# Mutating a minibinder against a bacterial response regulator

The target, a response regulator transcription factor from Bacilli, possibly one domain of it: MCSVKTIILTTFANKNYFQTAVGAHVNGYLLKDIPSDDLIQSIHEVMAGKTIYSPELVSSILGDVDNPLSDKETQILAEIRKGSSTAEIAKELFLSNGTVRNYISSILSKLGAANRIEALNIAEKRKWL

The starting 65-residue minibinder: SDYVRIYLIEGNRVGEPAYLRAGRVTREELERARERAERAAEEQDLTEEEALEELREELREARAQ

Co-folded model of the target and the binder:
Amino acid sequence: MCSVKTIILTTFANKNYFQTAVGAHVNGYLLKDIPSDDLIQSIHEVMAGKTIYSPELVSSILGDVDNPLSDKETQILAEIRKGSSTAEIAKELFLSNGTVRNYISSILSKLGAANRIEALNIAEKRKWL
Amino acid sequence: SDYVRIYLIEGNRVGEPAYLRAGRVTREELERARERAERAAEEQDLTEEEALEELREELREARAQ
């Protein structure tokens, strides 16, 4: 038998199963309840050489489950990435300078970072930005 | 080959694969394959570690063919 493409269907957002599937180079990792028309389309894409992973399963396994940052804290870090000063951040987000400093202090504490550059590096490495 | 292999995993249950001819799969054939895979998975009572090892062996054997 020639090499056949493999698709896994699951409701189970389990990191160990996902890692096993990725390590075995499966061609699809999809929700069990995917509508039949969508699964047929995914089969065609897989046969054309694509590897298809459900965004819902991937997000549940790898995404923001462990992300300690609030939406506002994420916005603050995004401004720091742009090179914005505290005053520029405050103006952009309609906050006081003191409030911006408090958010930055909270970010440092949550990430265990010594300064805003280290916090930015941690958040980018973890793909929280 | 024009075939795709489909495994259904539910909890710690890893069913036997269903094989479908990719170029001619119909909705009815797909539904039947899903039902067969689910039935096979329901016959298992494994721990997570046992289910992971089962999955690894199935996928390793499939690649060796």

At the site, the binder's first strand paired with the target strand running from Lys5 to Thr10. Its first helix lay against the target's Lys32 to Ile40, and its second against the target's Asn16 to Val26. All structures and outcomes here were computed, and no affinity was measured.

Each step was compared with the incumbent, the best design so far. Residues belong to the binder unless marked as the target's.

## The second helix and the paired strand

Step 1, Leu55Ala, shortened a second-helix leucine that rested on target Thr20. The mutation decreased predicted affinity and was discarded. Alanine made no lasting contact, and hydrogen bonds from Asn12 and Glu48 to the target also disappeared. Leucine's bulk probably helped seat this helix.

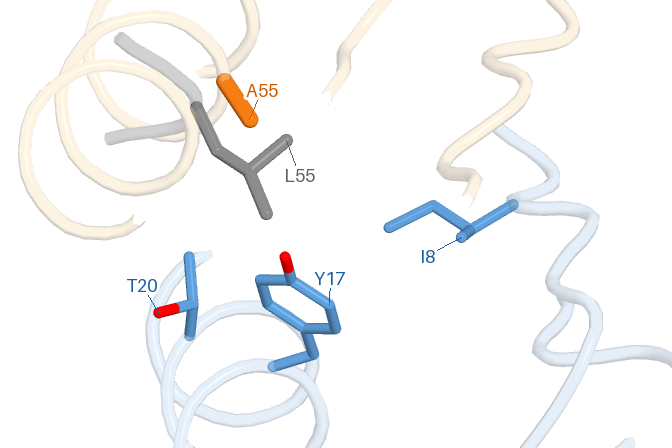
Leu55Ala near target Ile8, Tyr17 and Thr20, with the old side chain gray, the new one orange and target residues blue. Here and below, any dashes link polar atoms that lie close in one sampled model; a bond that most other predictions lack is treated as absent in the text.

Step 2 was Leu8Ile + Tyr19Leu. Leu8, in the first strand, touched target Lys32, while Tyr19, in the second, grazed target Val4. The pair strengthened the modelled interaction and became the incumbent. Ile8 added contact with target Leu9, and Tyr3 gained backbone pairing with target Lys5. Isoleucine's β-branched side chain suits strands, although neither mutation was tested alone.

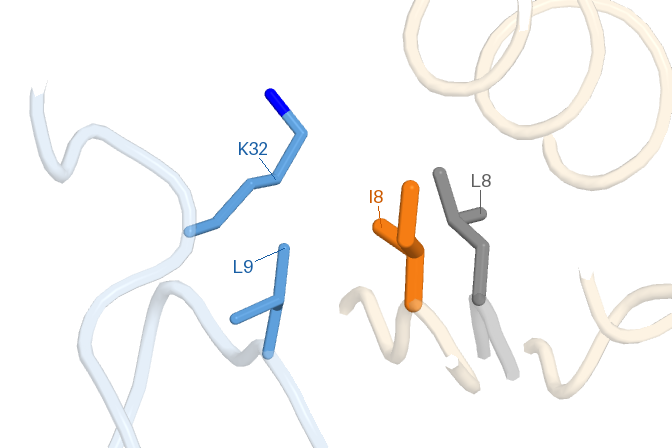
Leu8Ile beside target Leu9 and Lys32.

Step 3, Asp2Trp + Ile6Trp + Arg63Ser, replaced residues touching target Met47, Leu9 and Ala24, respectively. This variant was predicted to bind far more weakly and was rejected. No reliable bound arrangement emerged. Tryptophan may have crowded the strand pairing at position 6, but the cause could not be isolated.

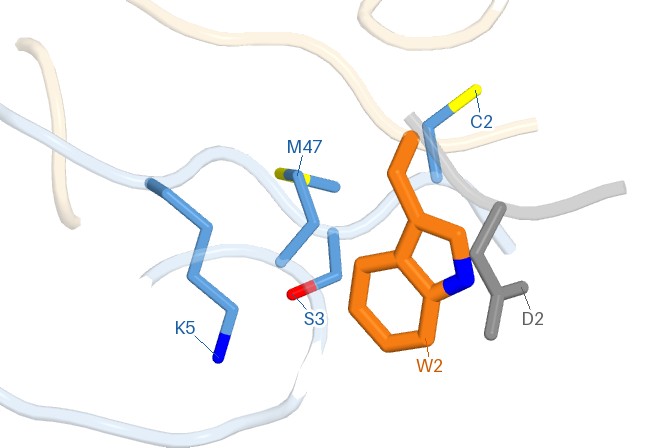
Asp2Trp with target Cys2, Ser3, Lys5 and Met47.

Step 4 was Ile8Phe + Glu10Leu + Leu59Met. Ile8 touched target Leu9 and Lys32, the loop residue Glu10 formed a salt bridge with that lysine, and Leu59 met target Ala24 and Val26. Computed binding was about the same, so the incumbent stayed. The salt bridge vanished, Phe8 left the lysine and Met59 left the valine. New contacts from Leu10 and Ile9 around target Thr11 may have compensated.

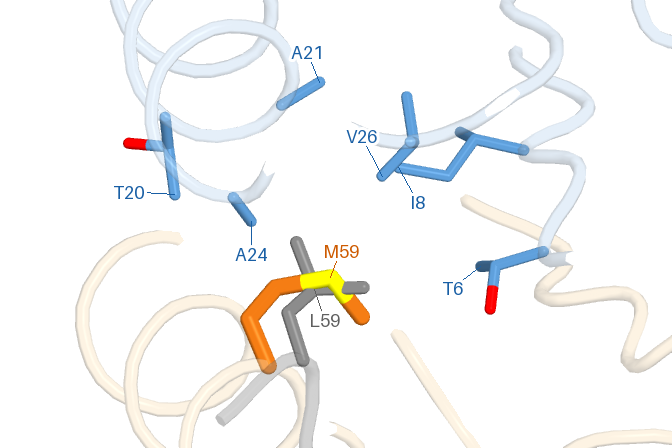
Leu59Met among target residues including Thr20, Ala24 and Val26.

Step 5 was Tyr7Thr + Ala41Met + Glu58Gln. Tyr7 lay against target Thr6 and paired through its backbone with target Ile7 and Leu9; the other two, one in each helix, had no persistent target contact. The variant was kept, being predicted to bind better. Thr7 preserved the pairing but lost the side-chain contact, and the other new residues stayed clear of the target. Threonine favors strands, but the contacts did not explain the gain.

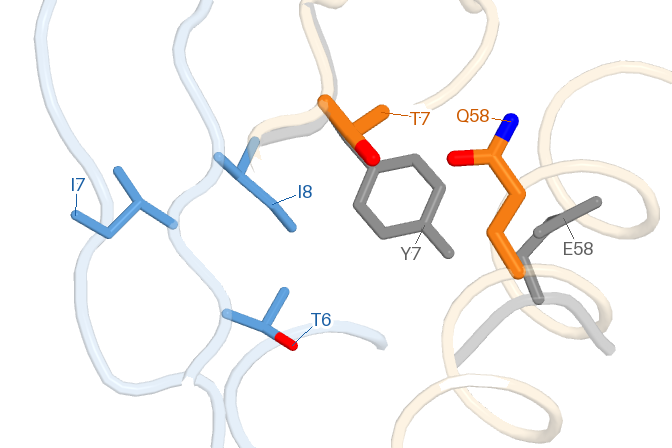
Tyr7Thr and Glu58Gln, with target Thr6, Ile7 and Ile8.

## The strands and their adjoining loops

Step 6, Ala18Ile, enlarged a second-strand residue that did not touch the target. The mutation increased predicted affinity and was carried forward. Ile18 made no steady contact either, although Glu10, Glu31 and Arg34 gained packing against the target, and Asn12 and Glu31 lost hydrogen bonds. The effect was presumably indirect, perhaps through a firmer binder sheet.

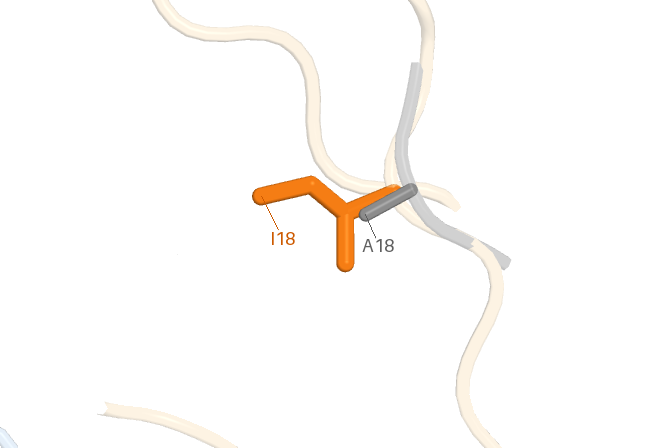
Ala18Ile, with no target residue near enough to be drawn.

Step 7, Asn12Leu + Ala22Ile, altered loop residues that brushed target Tyr17 and rested on target Met47, respectively. The pair greatly weakened the modelled interaction and was dropped. Ile22 still met the methionine, but Leu12 now touched target Tyr103, outside the original site, and Glu10 lost its salt bridge. The binder may have shifted, through either mutation or both.

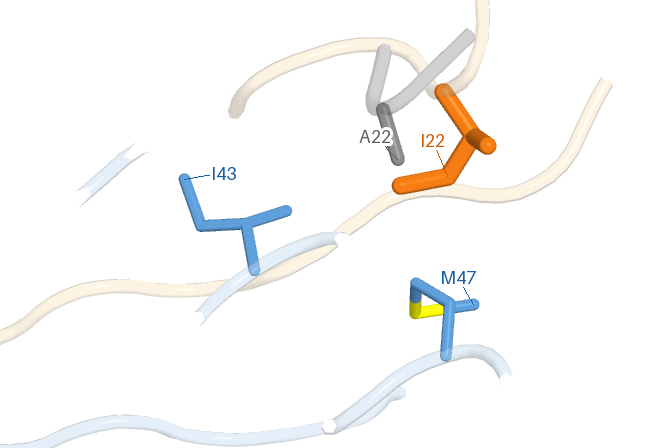
Ala22Ile near target Ile43 and Met47, with the old binder overlaid on the new pose.

Step 8 was Ile9Trp + Arg56Gln. Ile9 packed against target Ile8 and Tyr17 while its backbone bonded to target Leu9 and Thr10; Arg56 only skimmed target Thr20. The variant was expected to bind more weakly and was set aside. Trp9 retained those contacts and Gln56 settled on Thr20, but Gly11 and Ala51 lost target Tyr17, and Glu48 lost target Asn16. The large indole ring plausibly displaced its neighbors.

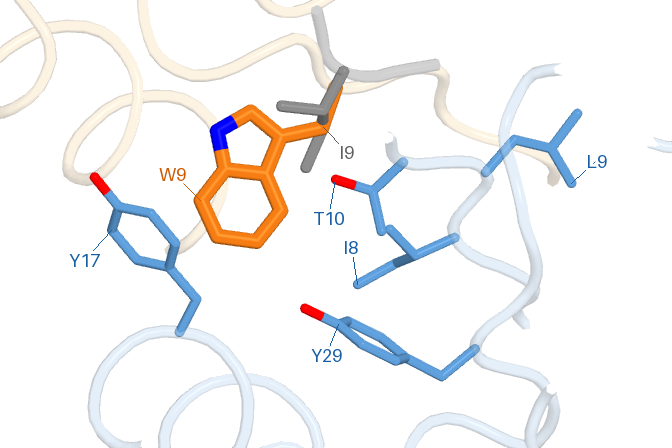
Ile9Trp among target Ile8, Thr10, Tyr17 and Tyr29, with the old binder overlaid on the new pose.

Step 9 was Arg5Gln + Thr7Val + Val14Gln. Arg5 and Thr7 paired with the target strand, Arg5 also touched target Val4, and Val14 lay just within reach of target Tyr17. Predicted binding was far worse, and the variant was rejected. No convincing complex formed. Since glutamine and valine can both make backbone hydrogen bonds, the earlier contacts offered no clear explanation.

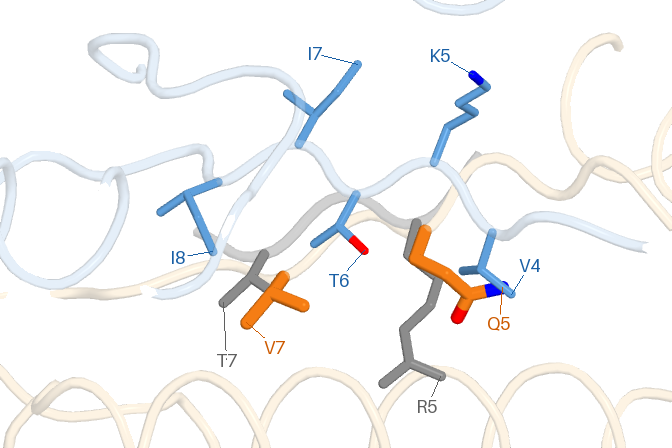
Arg5Gln and Thr7Val along the target's Val4 to Ile8.

Step 10, Ile9Leu + Ala22Asp, returned to the residues against target Ile8 and Tyr17 and against target Met47. It brought no clear computed gain or loss and was not adopted. Leu9 kept isoleucine's contacts and added packing on target Thr10, while Asp22 scarcely reached the methionine. Position 9 apparently accepted another aliphatic residue of the same size.

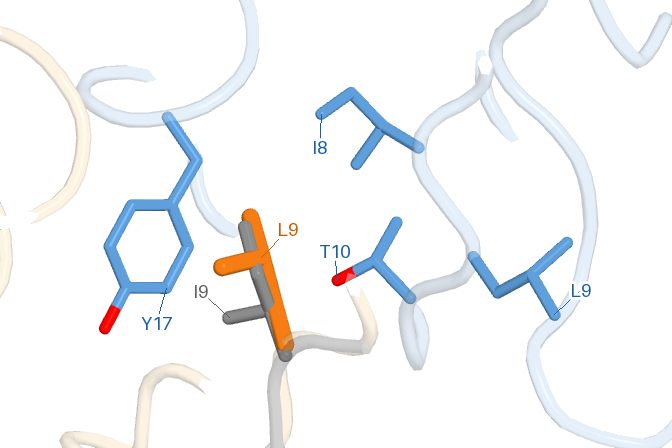
Ile9Leu beside target Ile8, Leu9, Thr10 and Tyr17.

## The helix faces and the start of the strand

Step 11 was Leu30Met + Arg63Lys. Leu30, in the first helix, covered target Ser36, Leu39 and Ile40, and Arg63 hydrogen-bonded to the backbone of target Ala24. Predicted affinity hardly changed, and the incumbent stood. Met30 covered the same patch, as a flexible hydrophobic residue might. Lys63 merely touched the alanine, suggesting that the hydrogen bond was dispensable.

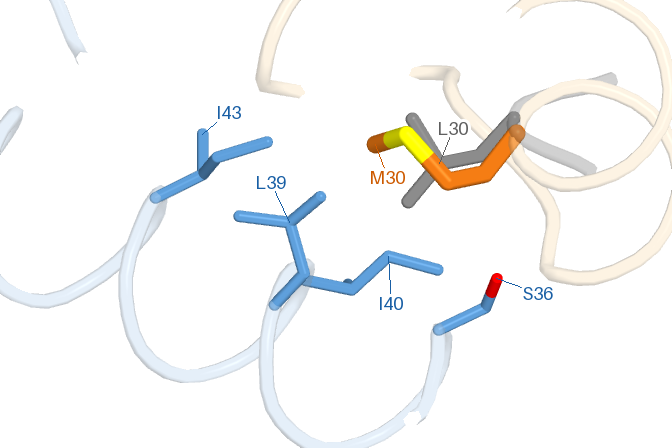
Leu30Met against target Ser36, Leu39, Ile40 and Ile43.

Step 12 was Tyr3Met + Val4Ile. Tyr3 lightly touched target Val4, Lys5 and Met47, while binder Val4 packed against target Lys5, Ile7 and Ile43. The pair left the modelled interaction much as it was and was not retained. Met3 remained peripheral, and Ile4 additionally reached target Met47. This hydrophobic patch seemed to have room for a little more bulk without rewarding it.

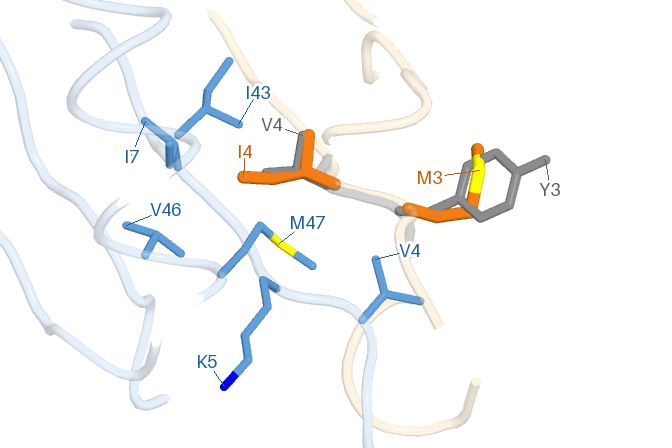
Val4Ile and Tyr3Met near target Lys5, Ile7, Ile43 and Met47.

Step 13 was Glu31Gln + Leu55Phe. Glu31 touched target Ser36, and Leu55 by now contacted target Ile8, Tyr17 and Thr20. Variant and incumbent were predicted to bind about equally, so nothing was carried forward. Gln31 hydrogen-bonded to the serine and Phe55 added target Ala21, but Glu48 and Ala51 lost their target contacts. Unlike alanine, phenylalanine probably supplied enough hydrophobic bulk.

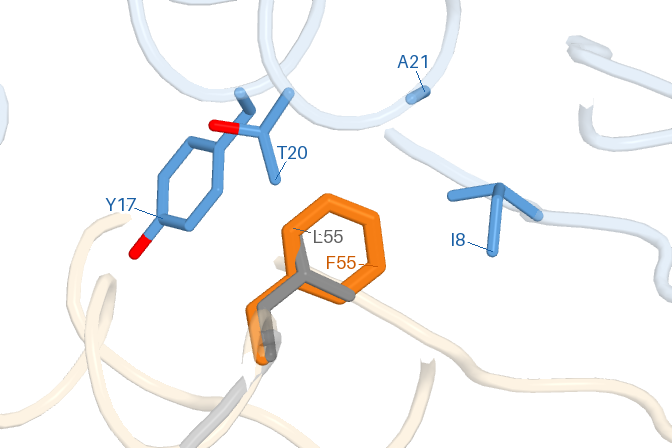
Leu55Phe against target Ile8, Tyr17, Thr20 and Ala21, with the old binder overlaid on the new pose.

Step 14, Tyr3Phe + Arg5Ser, changed the marginal tyrosine and the arginine that touched target Val4 and paired with target Lys5 and Ile7. Computed binding was essentially no different, and the incumbent remained. Ser5 kept the pairing, while Phe3 took over the valine contact and bonded to the backbone of target Lys5. Position 5 therefore seemed not to require arginine.

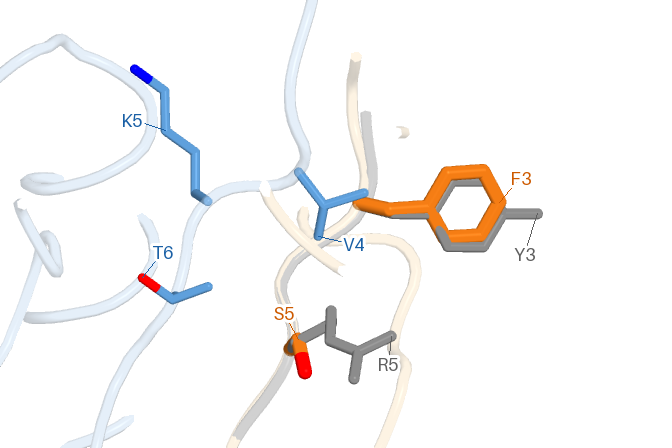
Arg5Ser and Tyr3Phe beside target Val4, Lys5 and Thr6.

## Around the target's Lys32 and Ser36

Step 15 was Ile8Met + Glu31Ala + Arg34Lys. Ile8 touched target Leu9 and Lys32, and Glu31 touched target Ser36. Arg34 hydrogen-bonded to that serine and the backbone of target Lys32 and Ile34, and packed on target Ile34 and Leu39. The variant was passed over, with no evident predicted gain or loss. Met8 kept its partners, Ala31 lost contact, and Glu10 lost its salt bridge. Lys34 kept only the Lys32 hydrogen bond and touched target Leu9. This polar network appeared fairly forgiving.

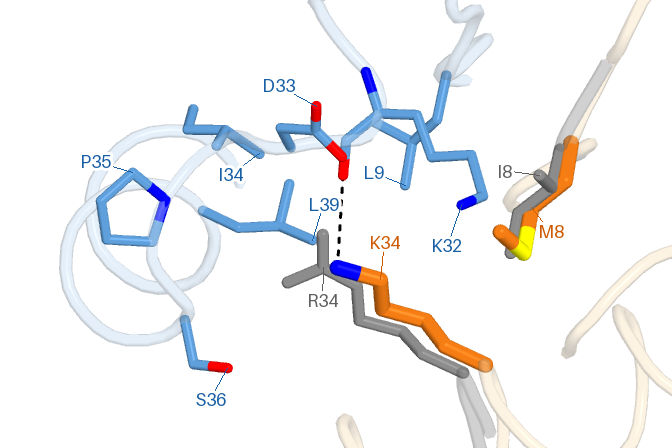
Arg34Lys and Ile8Met with target Leu9, Lys32, Ile34, Ser36 and Leu39.

Step 16, Arg5Ile + Leu30Ser + Gln65Tyr, replaced Arg5 and Gln65, both touching target Val4, and the leucine over target Ser36, Leu39 and Ile40. The mutations decreased predicted affinity and were discarded. Ile5 and Tyr65 preserved their predecessors' contacts, whereas Ser30 hardly reached its patch. Lost hydrophobic cover at position 30 was the likeliest cause, though it was not tested separately.

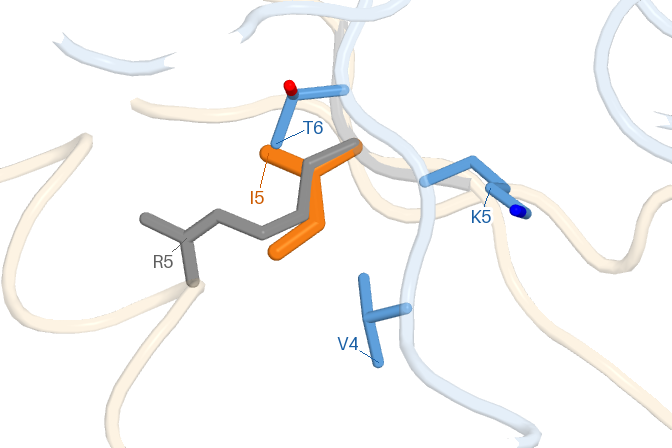
Arg5Ile beside target Val4, Lys5 and Thr6.

Step 17, Glu10Leu, replaced the glutamate that touched target Thr11 and formed a salt bridge with target Lys32. It left the modelled binding strength about the same and was not adopted. Leu10 packed against target Lys32 and Phe94, so nonpolar contact may have offset the lost charge pair.

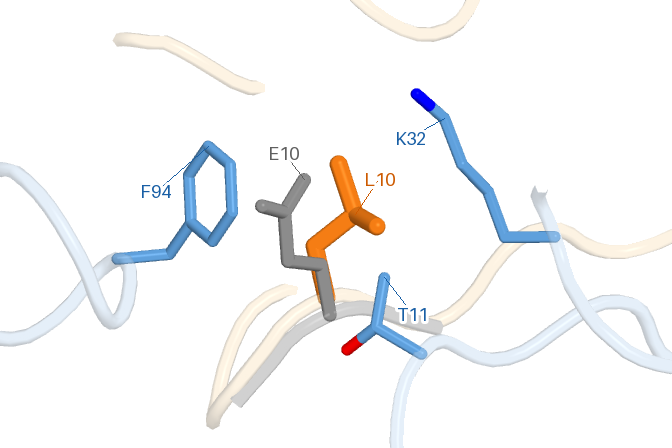
Glu10Leu near target Thr11, Lys32 and Phe94, with the old binder overlaid on the new pose.

Step 18 was Gly11Asn + Leu30Tyr. The Gly11 backbone hydrogen-bonded to target Tyr17, and Leu30 covered target Ser36, Leu39 and Ile40. The variant was predicted to bind about as tightly as the incumbent, which stayed. Asn11 lost that bond, but Asn12 formed one to the same tyrosine. Tyr30 exchanged target Ile40 for Leu9, apparently still supplying adequate cover.

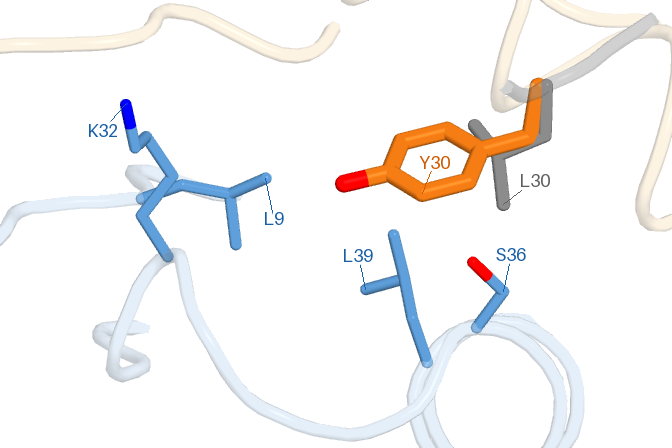
Leu30Tyr with target Leu9, Lys32, Ser36 and Leu39, with the old binder overlaid on the new pose.

## What the target asks of a binder

The best design came from step 6 and carried Tyr7Thr + Leu8Ile + Ala18Ile + Tyr19Leu + Ala41Met + Glu58Gln. It was predicted to bind far better than the start, with a confidently modelled interface.

Its sequence: SDYVRITIIEGNRVGEPILLRAGRVTREELERARERAERAMEEQDLTEEEALEELREQLREARAQ

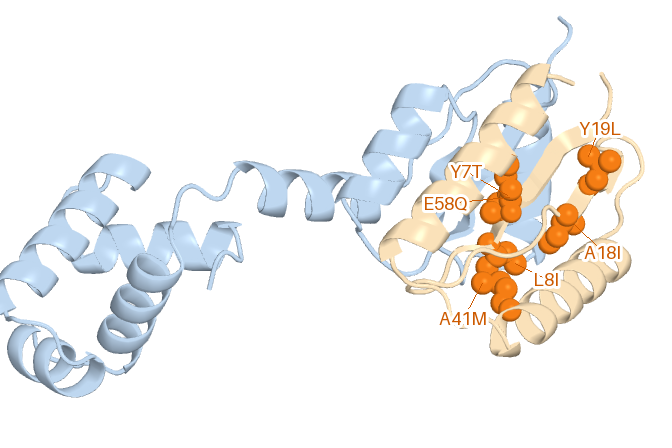
The final complex, with the target pale blue, the binder pale orange and side chains that differ from the start as orange spheres.

The predictions favored a strand pairing through positions 5, 7 and 9 with the target's Lys5, Ile7 and Leu9. The best design used β-branched residues at 4 and 6 through 9, with isoleucine at 18 helping without touching the target. Position 9 suited isoleucine or leucine against target Ile8 and Tyr17.

The helices appeared to need substantial hydrophobic side chains: leucine, methionine or tyrosine at 30, over target Leu39, and leucine or phenylalanine at 55, over target Tyr17 and Thr20. Leu52 and Leu59 extended that face. The polar contacts of Glu10, Glu31, Arg34 and Arg63 were more negotiable.

The predictions argued against alanine at 55 and, less certainly because other mutations accompanied them, against serine at 30, tryptophan at 6 or 9, and the combinations Asn12Leu + Ala22Ile and Arg5Gln + Thr7Val + Val14Gln.